Side-chain substitutions in a minibinder designed against calmodulin 3

The target was vertebrate calmodulin 3: QADQLTEEQIAEFKEAFSLFDKDGDGTITTKELGTVMRSLGQNPTEAELQDMINEVDADGNGTIDFPEFLTMMARKMKDTDSEEEIREAFRVFDKDGNGYISAAELRHVMTNLGEKLTDEEVDEMIREADIDGDGQVNYEEFVQMMTAK

The starting binder had the sequence: QSSPLRKVLRLFFMALTEILKAIKRGRPDHPEIAKDYKKKKKEMKKLAKNLSSKQQKIAKKLIKILEKLVKEAGLEEFLDNQ

Co-folded model of the target and the binder:
């Protein structure tokens, strides 16, 4: 069930969609998708728009109906929320805001949370997340750890 | 394939983030956060049995951090007694 969307959100999306459904036939063009999304306060990249279009426009007719639009919006909003959650988690450990988690930062944060880890324990944790072997955990490595199966 | 320690770390970071959000918002009434924490803690303990002695010490400390934070967040009343 796509309960991420409230009745109020659905009504808002329908109103925006309807402004671009000029024929009243229940569709908008793929060229209009970006404009509809921006009217709703979204800012998709061209790559995101193309991915969304490819997913729904399998027959290549260049149109999107409202159920397809609603499904795309639900996915888009879910992905944005997950990214923000992962980013918030990263910020707990990246005290300097430099885009990396060092062993010193990890140890400091863990001590403040109530457990003192040895240097070897901290290094072991870093090693598990450090895909490229540089001794630090960047945001991409953290995302990969948080989303790995 | 993730190693058992990597899985423990993932569970820790996910639970930590949710509990810290609950603390930041005050006293949340979300039994879902407490239920999720309990499930993750149980899985962390299960995975820890397959860790080396040194890695088990890491897992134990991570679990203790979560336990302390759950108390700070006021989530204890939503947990079954162990």
């Amino acid at each position: 069930q796509a309960d991420q969307l409230t009745e109020e959100q659905i009504a808002e999306f329908k109103e925006a969609f309807s402004l671009f459904d000029k024929d009243g036939d229940g569709t908008i063009t793929t060229k209009e998708l970006g404009t509809v999304m921006r009217s709703l306060g979204q800012n998709p990249t061209e790559a995101e728009l193309q991915d969304m279009i490819n997913e729904v426009d399998a027959d290549g007719n260049g149109t999107i109906d409202f159920p397809e639009f609603l499904t795309m919006m639900a996915r888009k909003m879910k992905d944005t929320d997950s990214e923000e959650e992962i980013r918030e988690a990263f910020r707990v450990f990246d005290k300097d805001g430099n885009g990396y988690i060092s062993a010193a930062e990890l140890r400091h944060v863990m001590t403040n949370l109530g457990e003192k880890l040895t240097d070897e324990e901290v290094d072991e944790m870093i090693r598990e997340a450090d895909i490229d072997g540089d001794g630090q955990v960047n945001y991409e490595e953290f995302v990969q750890m948080m989303t790995a199966k | 394939q993730s190693s058992p320690l990597r899985k423990v770390l993932r569970l820790f970071f996910m639970a930590l983030t949710e509990i810290l959000k609950a603390i930041k918002r005050g006293r949340p009434d979300h039994p879902e956060i407490a239920k999720d924490y309990k499930k993750k803690k149980k899985e962390m303990k299960k995975l820890a049995k397959n860790l080396s002695s040194k890695q088990q010490k890491i897992a134990k400390k991570l679990i203790k951090i979560l336990e302390k934070l759950v108390k700070e967040a006021g989530l204890e009343e939503f947990l079954d007694n162990q």

Nothing was measured in a laboratory; the structures were predicted, and each effect was judged from those same computed models.

The first variant, I65E, greatly underperformed the starting design in silico. In the binder's third helix, I65 had rested against L113 and E115 of the target. With glutamate there, the complex could no longer be modelled reliably. The substitution put a charge beside a leucine and a like charge beside E115, and either could have been costly. The starting design remained the template, the best design so far and the basis for the next substitution.

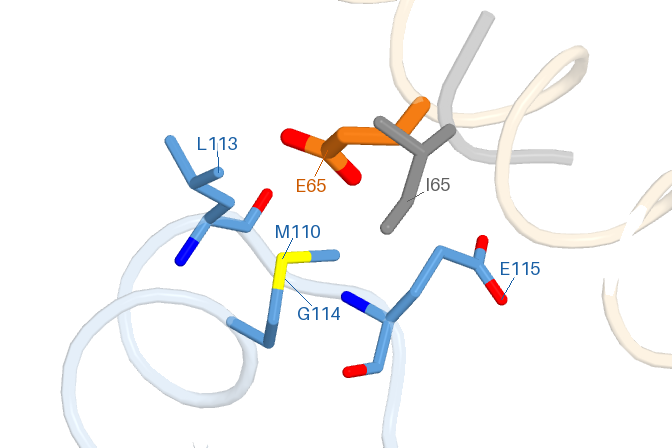
I65E near target M110, L113, G114 and E115, with the old side chain in gray, the new one in orange and target residues in blue. These views use one predicted model apiece and draw its polar contacts as dashes; the text follows the consensus of the predictions, so the two can differ.

S2P left the ranking essentially unchanged. S2, in the binder's N-terminal loop, had only grazed target A148 and K149, and proline made no lasting contact. There seems to have been little to lose at this position, and the substitution was not kept.

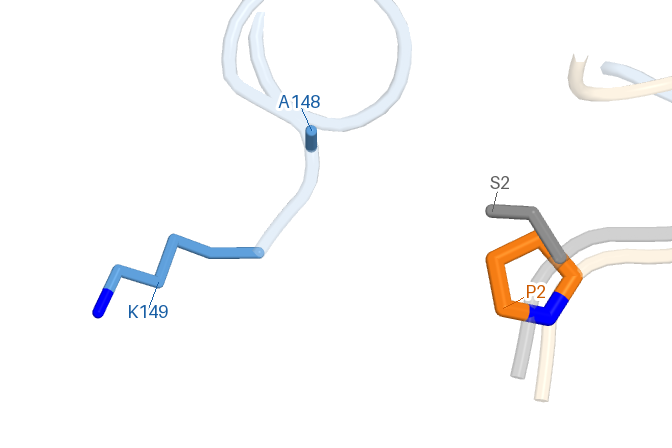
S2P near target A148 and K149.

With F13G+E18K+I58S, predicted affinity fell sharply, and the model gave no dependable placement of the binder. F13, in the first helix, had nestled among target F93, F142, M145 and M146, while I58, in the third, had lain against E121, E124 and M125. Glycine and serine removed most of that nonpolar bulk, and glycine also tends to destabilize helices. E18K might have relieved a repulsion with target E85, but any benefit was hidden. The loss could not be assigned to a single substitution, and all were discarded.

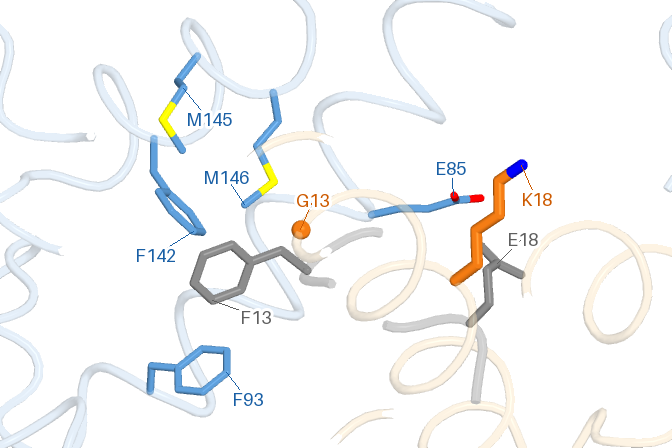
F13G and E18K with target E85, F93, F142, M145 and M146.

Q55H ranked about level with the template. In the third helix, histidine preserved the hydrogen bond that glutamine had made to target E124, which probably explains the tolerance. Elsewhere, binder K21 and R25 formed salt bridges to target E88 and binder L5 lost touch with E124, with no evident net effect. Glutamine was retained.

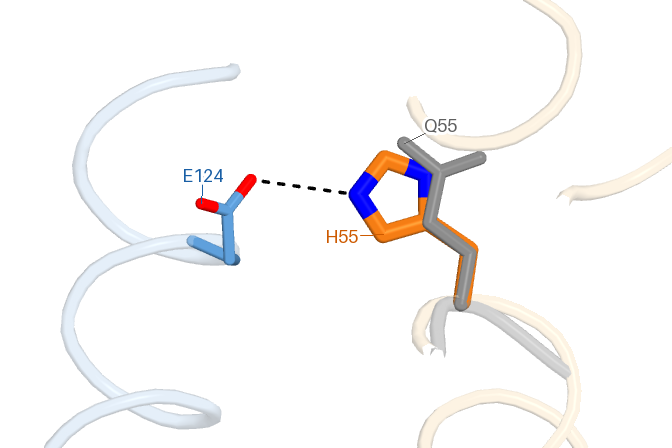
Q55H beside target E124, with the old binder laid onto the new pose.

R6T outperformed the template in silico. Near the start of the first helix, R6 had hydrogen-bonded to the backbone of target E128 and leaned on M145. Threonine gave up the M145 contact but bonded to E128 through both its backbone and its side chain. Binder S2 and R10 also gained hydrogen bonds to the backbone of target K149 and M145, respectively, and binder K21 paired with target E88. A short polar residue may have let this end of the helix settle more snugly, even at the cost of a positive charge near an acidic surface. The variant became the template.

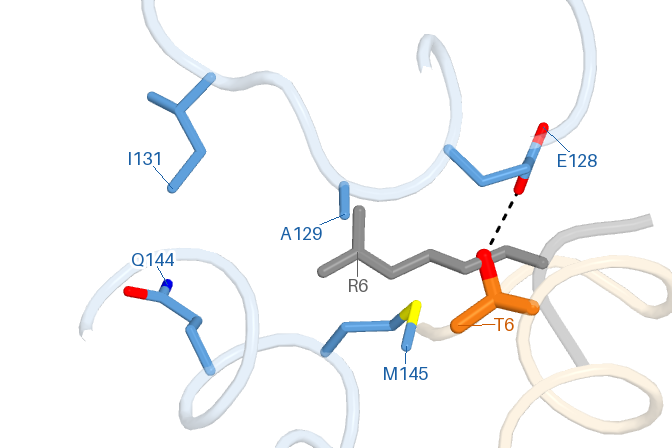
R6T among target E128, A129, I131, Q144 and M145.

E32K made no appreciable difference to the modelled interface. Neither residue at this position in the binder's second helix kept contact with the target. Reversing a charge away from the interface apparently offered nothing, even against so acidic a protein, and E32 stayed.

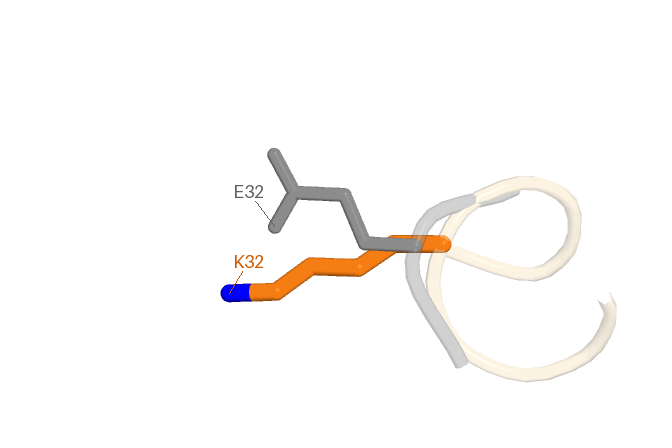
E32K, with no target residue close enough to be drawn.

T6Y ranked worse than the template. Tyrosine lay against target M145, as arginine had, but lacked threonine's hydrogen bonds to E128. Binder S2 lost its backbone pairing with target K149, and binder R10 shifted from target M146 toward M145 and A148. Together with R6T, this suggested that a compact hydrogen-bonding residue served position 6 better than a large one reaching for M145. Threonine was kept.

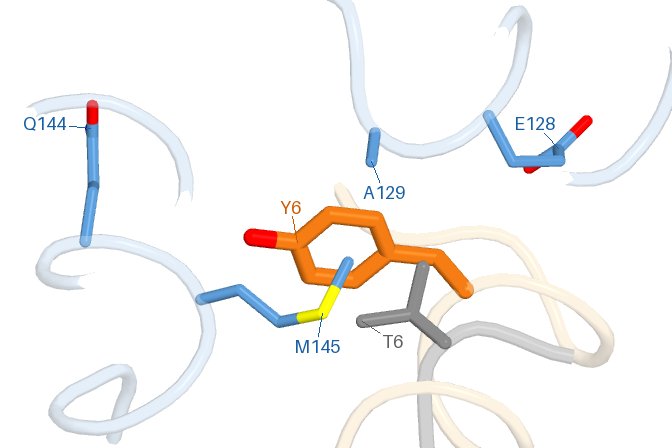
T6Y with target E128, A129, Q144 and M145.

The L5A variant was expected to be a much weaker binder, and its position on the target became uncertain. L5, in the first helix, had lain against target E124 and E128. Although glutamate ends in a charge, its methylene groups offer a surface that leucine can cover and alanine can hardly reach. Losing that cover may explain the result, though leucine could also have supported the binder's own fold. L5 was retained.

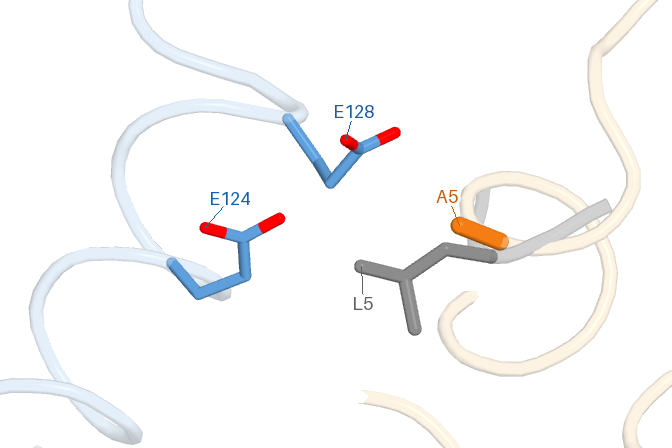
L5A near target E124 and E128, with the variant laid onto the earlier design's pose.

S2P+Q55R+K64R caused the modelled interface to deteriorate markedly. The new third-helix contacts looked attractive: R55 replaced a hydrogen bond to target E124 with salt bridges to E124 and E128, and R64 added a salt bridge to the existing contact with E115. However, P2 lost serine's hydrogen bonds to target K149, binder T6 lost its backbone bond to E128, and binder L9 left target M145. R55 may have competed with the first helix for E128, or proline may have mattered more now that S2 was engaged. The variant could not distinguish these possibilities and was set aside.

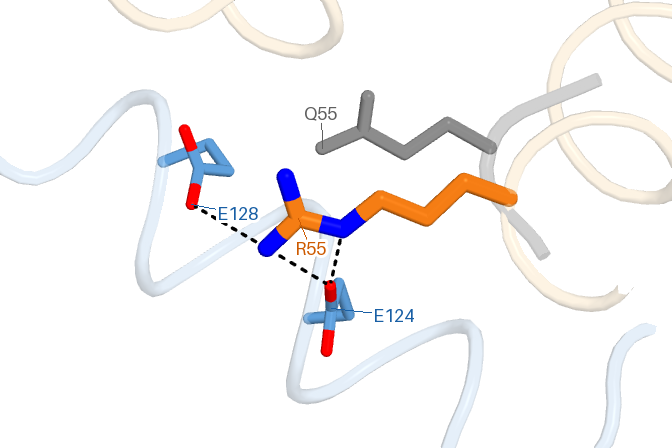
Q55R with target E124 and E128.

K61P+I65M+K68F ranked far below the template and yielded no trustworthy model of the complex. All these positions lay along the third helix, facing a loop of the target. Binder K61 had lain along target E115 and L117, bonded to the backbone of K116 and paired with E121. Binder I65 had touched L113 and E115, and binder K68 had bonded to the backbone of G114 and paired with E115. The substitutions removed the lysine charges and put a proline inside a helix. Proline was a plausible culprit, but it was not tested alone, and none of the changes was kept.

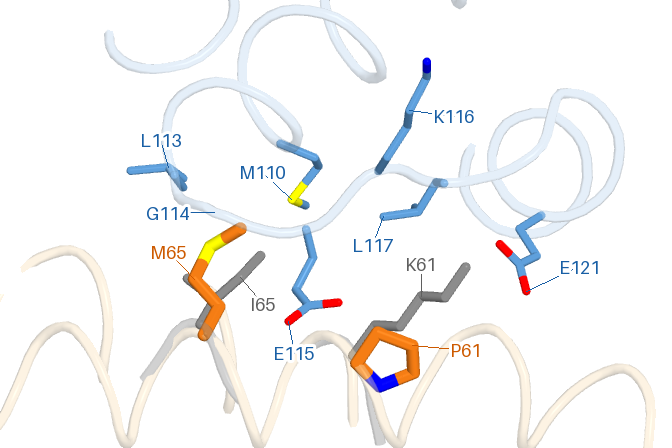
K61P and I65M with target M110, L113, G114, E115, K116, L117 and E121, the variant laid onto the earlier design's pose.

For S2N+T6F+Q55H, predicted affinity dropped steeply. N2 did not maintain serine's bonds to target K149, and F6 traded the hydrogen bonds to E128 for contact with M145, while H55 still bonded to E124. Binder R10 again lost its hold on target M146. The resemblance to T6Y, and the earlier tolerance of Q55H, pointed toward the aromatic residue at position 6, although S2N could have contributed. The template stood.

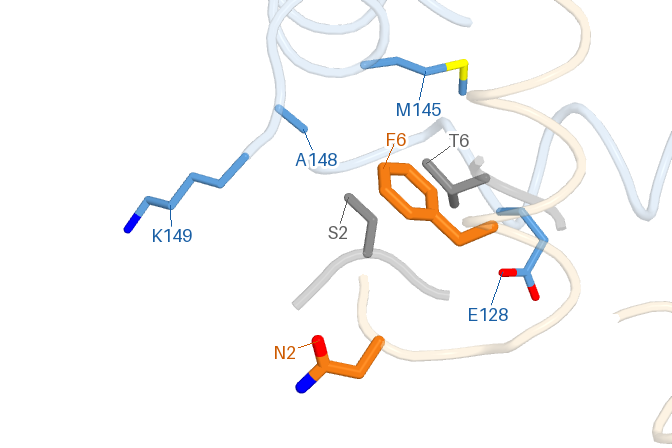
T6F and S2N with target E128, M145, A148 and K149.

L20W underperformed by a wide margin in silico. L20, in the first helix, had sat against target V92, and with tryptophan no convincing bound arrangement emerged. The indole ring was probably too bulky for a site that suited leucine, so added hydrophobic surface was no help. Leucine stayed.

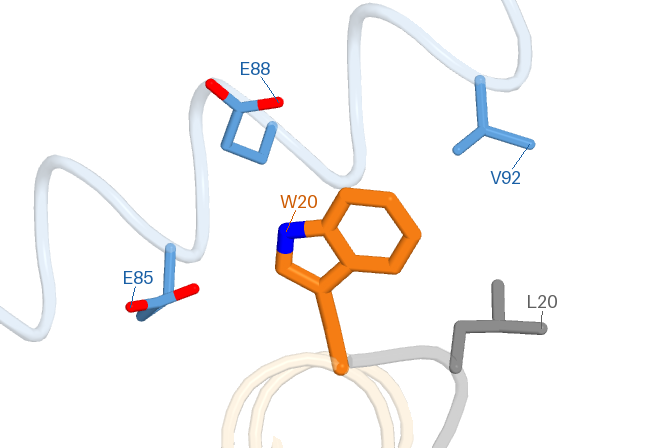
L20W near target E85, E88 and V92.

K54R left predicted affinity about where it was. In the third helix, K54 had rested on target E120 and formed a salt bridge with it. Arginine paired with E124 instead and came close to the like charge of target R127. Exchanging one acidic partner for another seemingly brought no advantage, and the substitution was not adopted.

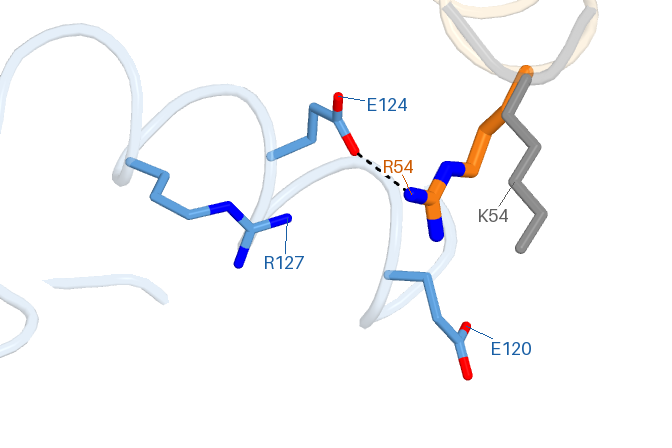
K54R with target E120, E124 and R127.

With K54L, the modelled interface improved. Leucine gave up the salt bridge to target E120 but spread across E120, E121 and E124. Binder T6 also gained packing against target E128, while binder L5 lost contact with E124. Since neither lysine nor arginine did as well, covering the nonpolar stems of these glutamates appeared to be worth more than an exposed ion pair, which must compete with water. Leucine's preference for helices may also have helped. This variant became the template.

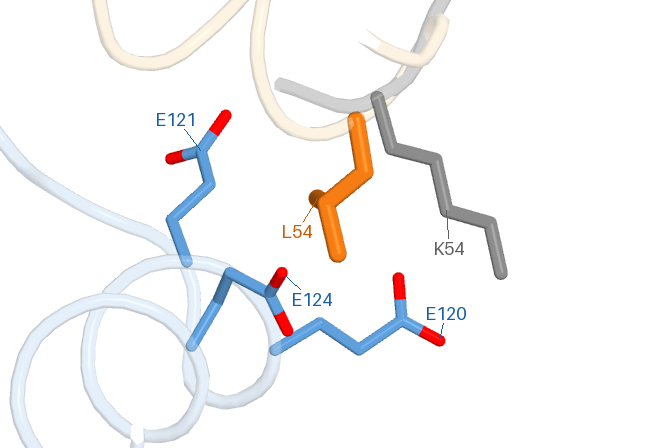
K54L against target E120, E121 and E124.

R10Q+K24E+K64R ranked better than that template. In the first helix, Q10 kept arginine's hydrogen bonds to the backbone of target M145 and A148 and its packing on M146, losing only the bond to the M146 backbone. Position 24 made no sustained target contact as either lysine or glutamate. In the third helix, R64 stayed against target E115 and added a salt bridge to it. That ion pair or the shorter side chain at position 10 could have helped, but neither was isolated. All the substitutions were carried forward, and the presence of K64R here showed that it was not harmful in every setting.

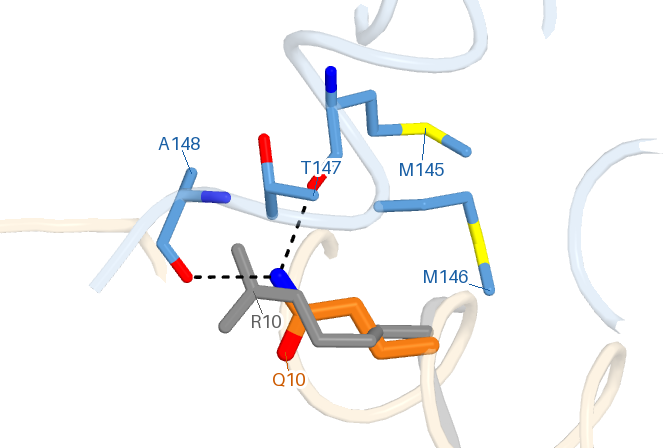
R10Q with target M145, M146, T147 and A148.

S2P, tried on the updated template, again neither raised nor lowered the ranking noticeably. Serine now merely rested on target A148, and proline touched A148 and K149. As in the starting design, serine had no hydrogen bond at stake, which may be why proline was tolerated. Serine was retained.

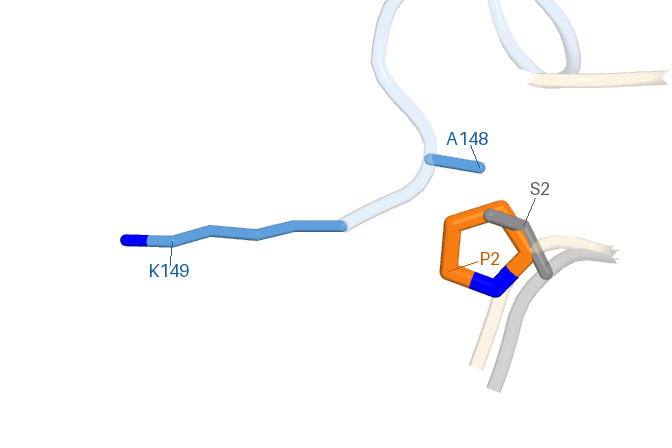
S2P beside target A148 and K149.

The K68I variant was expected to bind about as well as the template. Lysine's hydrogen bond to the backbone of target G114 and its salt bridge to E115 gave way to simple packing on G114. Either those polar contacts contributed little, perhaps because binder R64 also paired with E115, or the new packing compensated. K68 stayed.

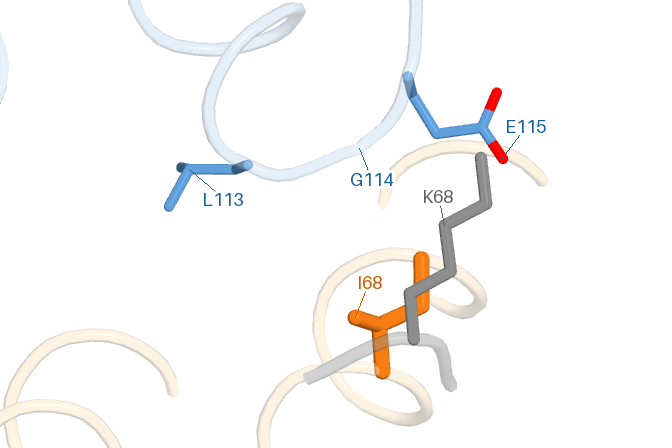
K68I near target L113, G114 and E115.

Q10L lowered predicted affinity greatly. Leucine touched target I86 and M146 but could not reproduce glutamine's hydrogen bonds to the backbone of M145 and A148. Binder T6 also lost its backbone bond to target E128, and binder M14 lost contact with target E85 and M146. Both arginine and glutamine can donate hydrogen bonds to the carbonyls exposed where the target's last helix ends, so this position appeared to need a donor more than extra hydrophobic contact. Glutamine was kept.

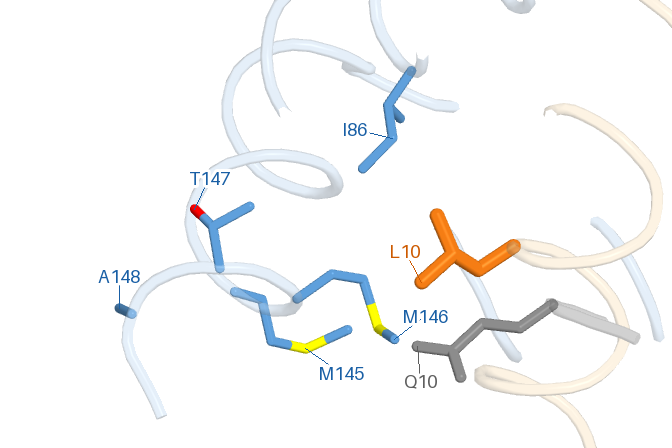
Q10L with target I86, M145, M146, T147 and A148.

T17A performed on a par with the template in silico. In the first helix, threonine had touched target E88 and A89, whereas alanine touched E85 and A89; binder S2 also gained a hydrogen bond to the backbone of target A148. A small side chain seemed sufficient opposite A89, but the substitution brought no gain and was not kept.

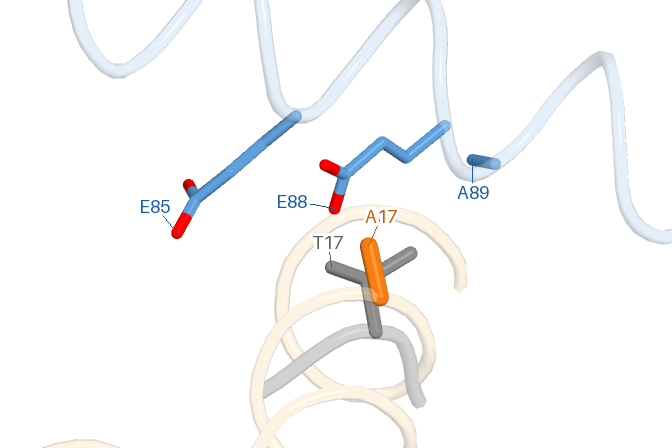
T17A with target E85, E88 and A89.

The best design overall carried R6T+R10Q+K24E+K54L+K64R. It ranked far better than the starting design, and its interface was predicted with confidence. Its sequence was: QSSPLTKVLQLFFMALTEILKAIERGRPDHPEIAKDYKKKKKEMKKLAKNLSSLQQKIAKKLIRILEKLVKEAGLEEFLDNQ

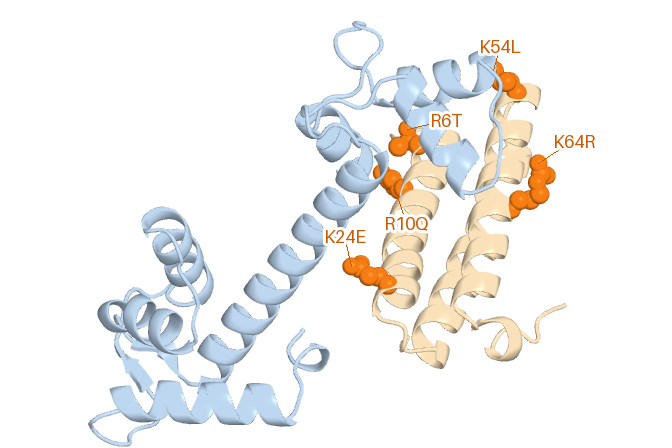
The whole final complex, with the target in pale blue, the binder in pale orange and the side chains that differ from the start as orange spheres.

The predictions favored a binder whose first and third helices presented a nonpolar face to the target. Binder F13 lay among target F93, F142, M145 and M146, while binder L9, F12, L16, L20, L62, I65 and L69 covered target M145, M110, F93, V92 and L113. Many of these positions were never varied, so their importance was inferred from contacts alone. Among those tested singly, leucine was preferred to tryptophan at 20 and isoleucine to glutamate at 65. Aliphatic side chains also suited the target's acidic helix from E120 to E128, where binder L5, L54 and I58 lay on glutamate stems.

Around this face, the models favored a small hydrogen-bonding residue at binder position 6 for target E128 and a donor such as glutamine at 10 for the target's C-terminal backbone. Glutamine or histidine served at 55. Binder K21, K61 and R64 supplied positive partners for target E88, E121 and E115, although added salt bridges did not guarantee a better ranking. Positions 2, 17, 32 and 68 tolerated the single substitutions tried. The predictions argued against an aromatic ring at 6, leucine at 10, alanine at 5, extra bulk at 20 and a negative charge at 65 and, less directly, against stripping the side chains from 13 and 58 or placing proline within the third helix.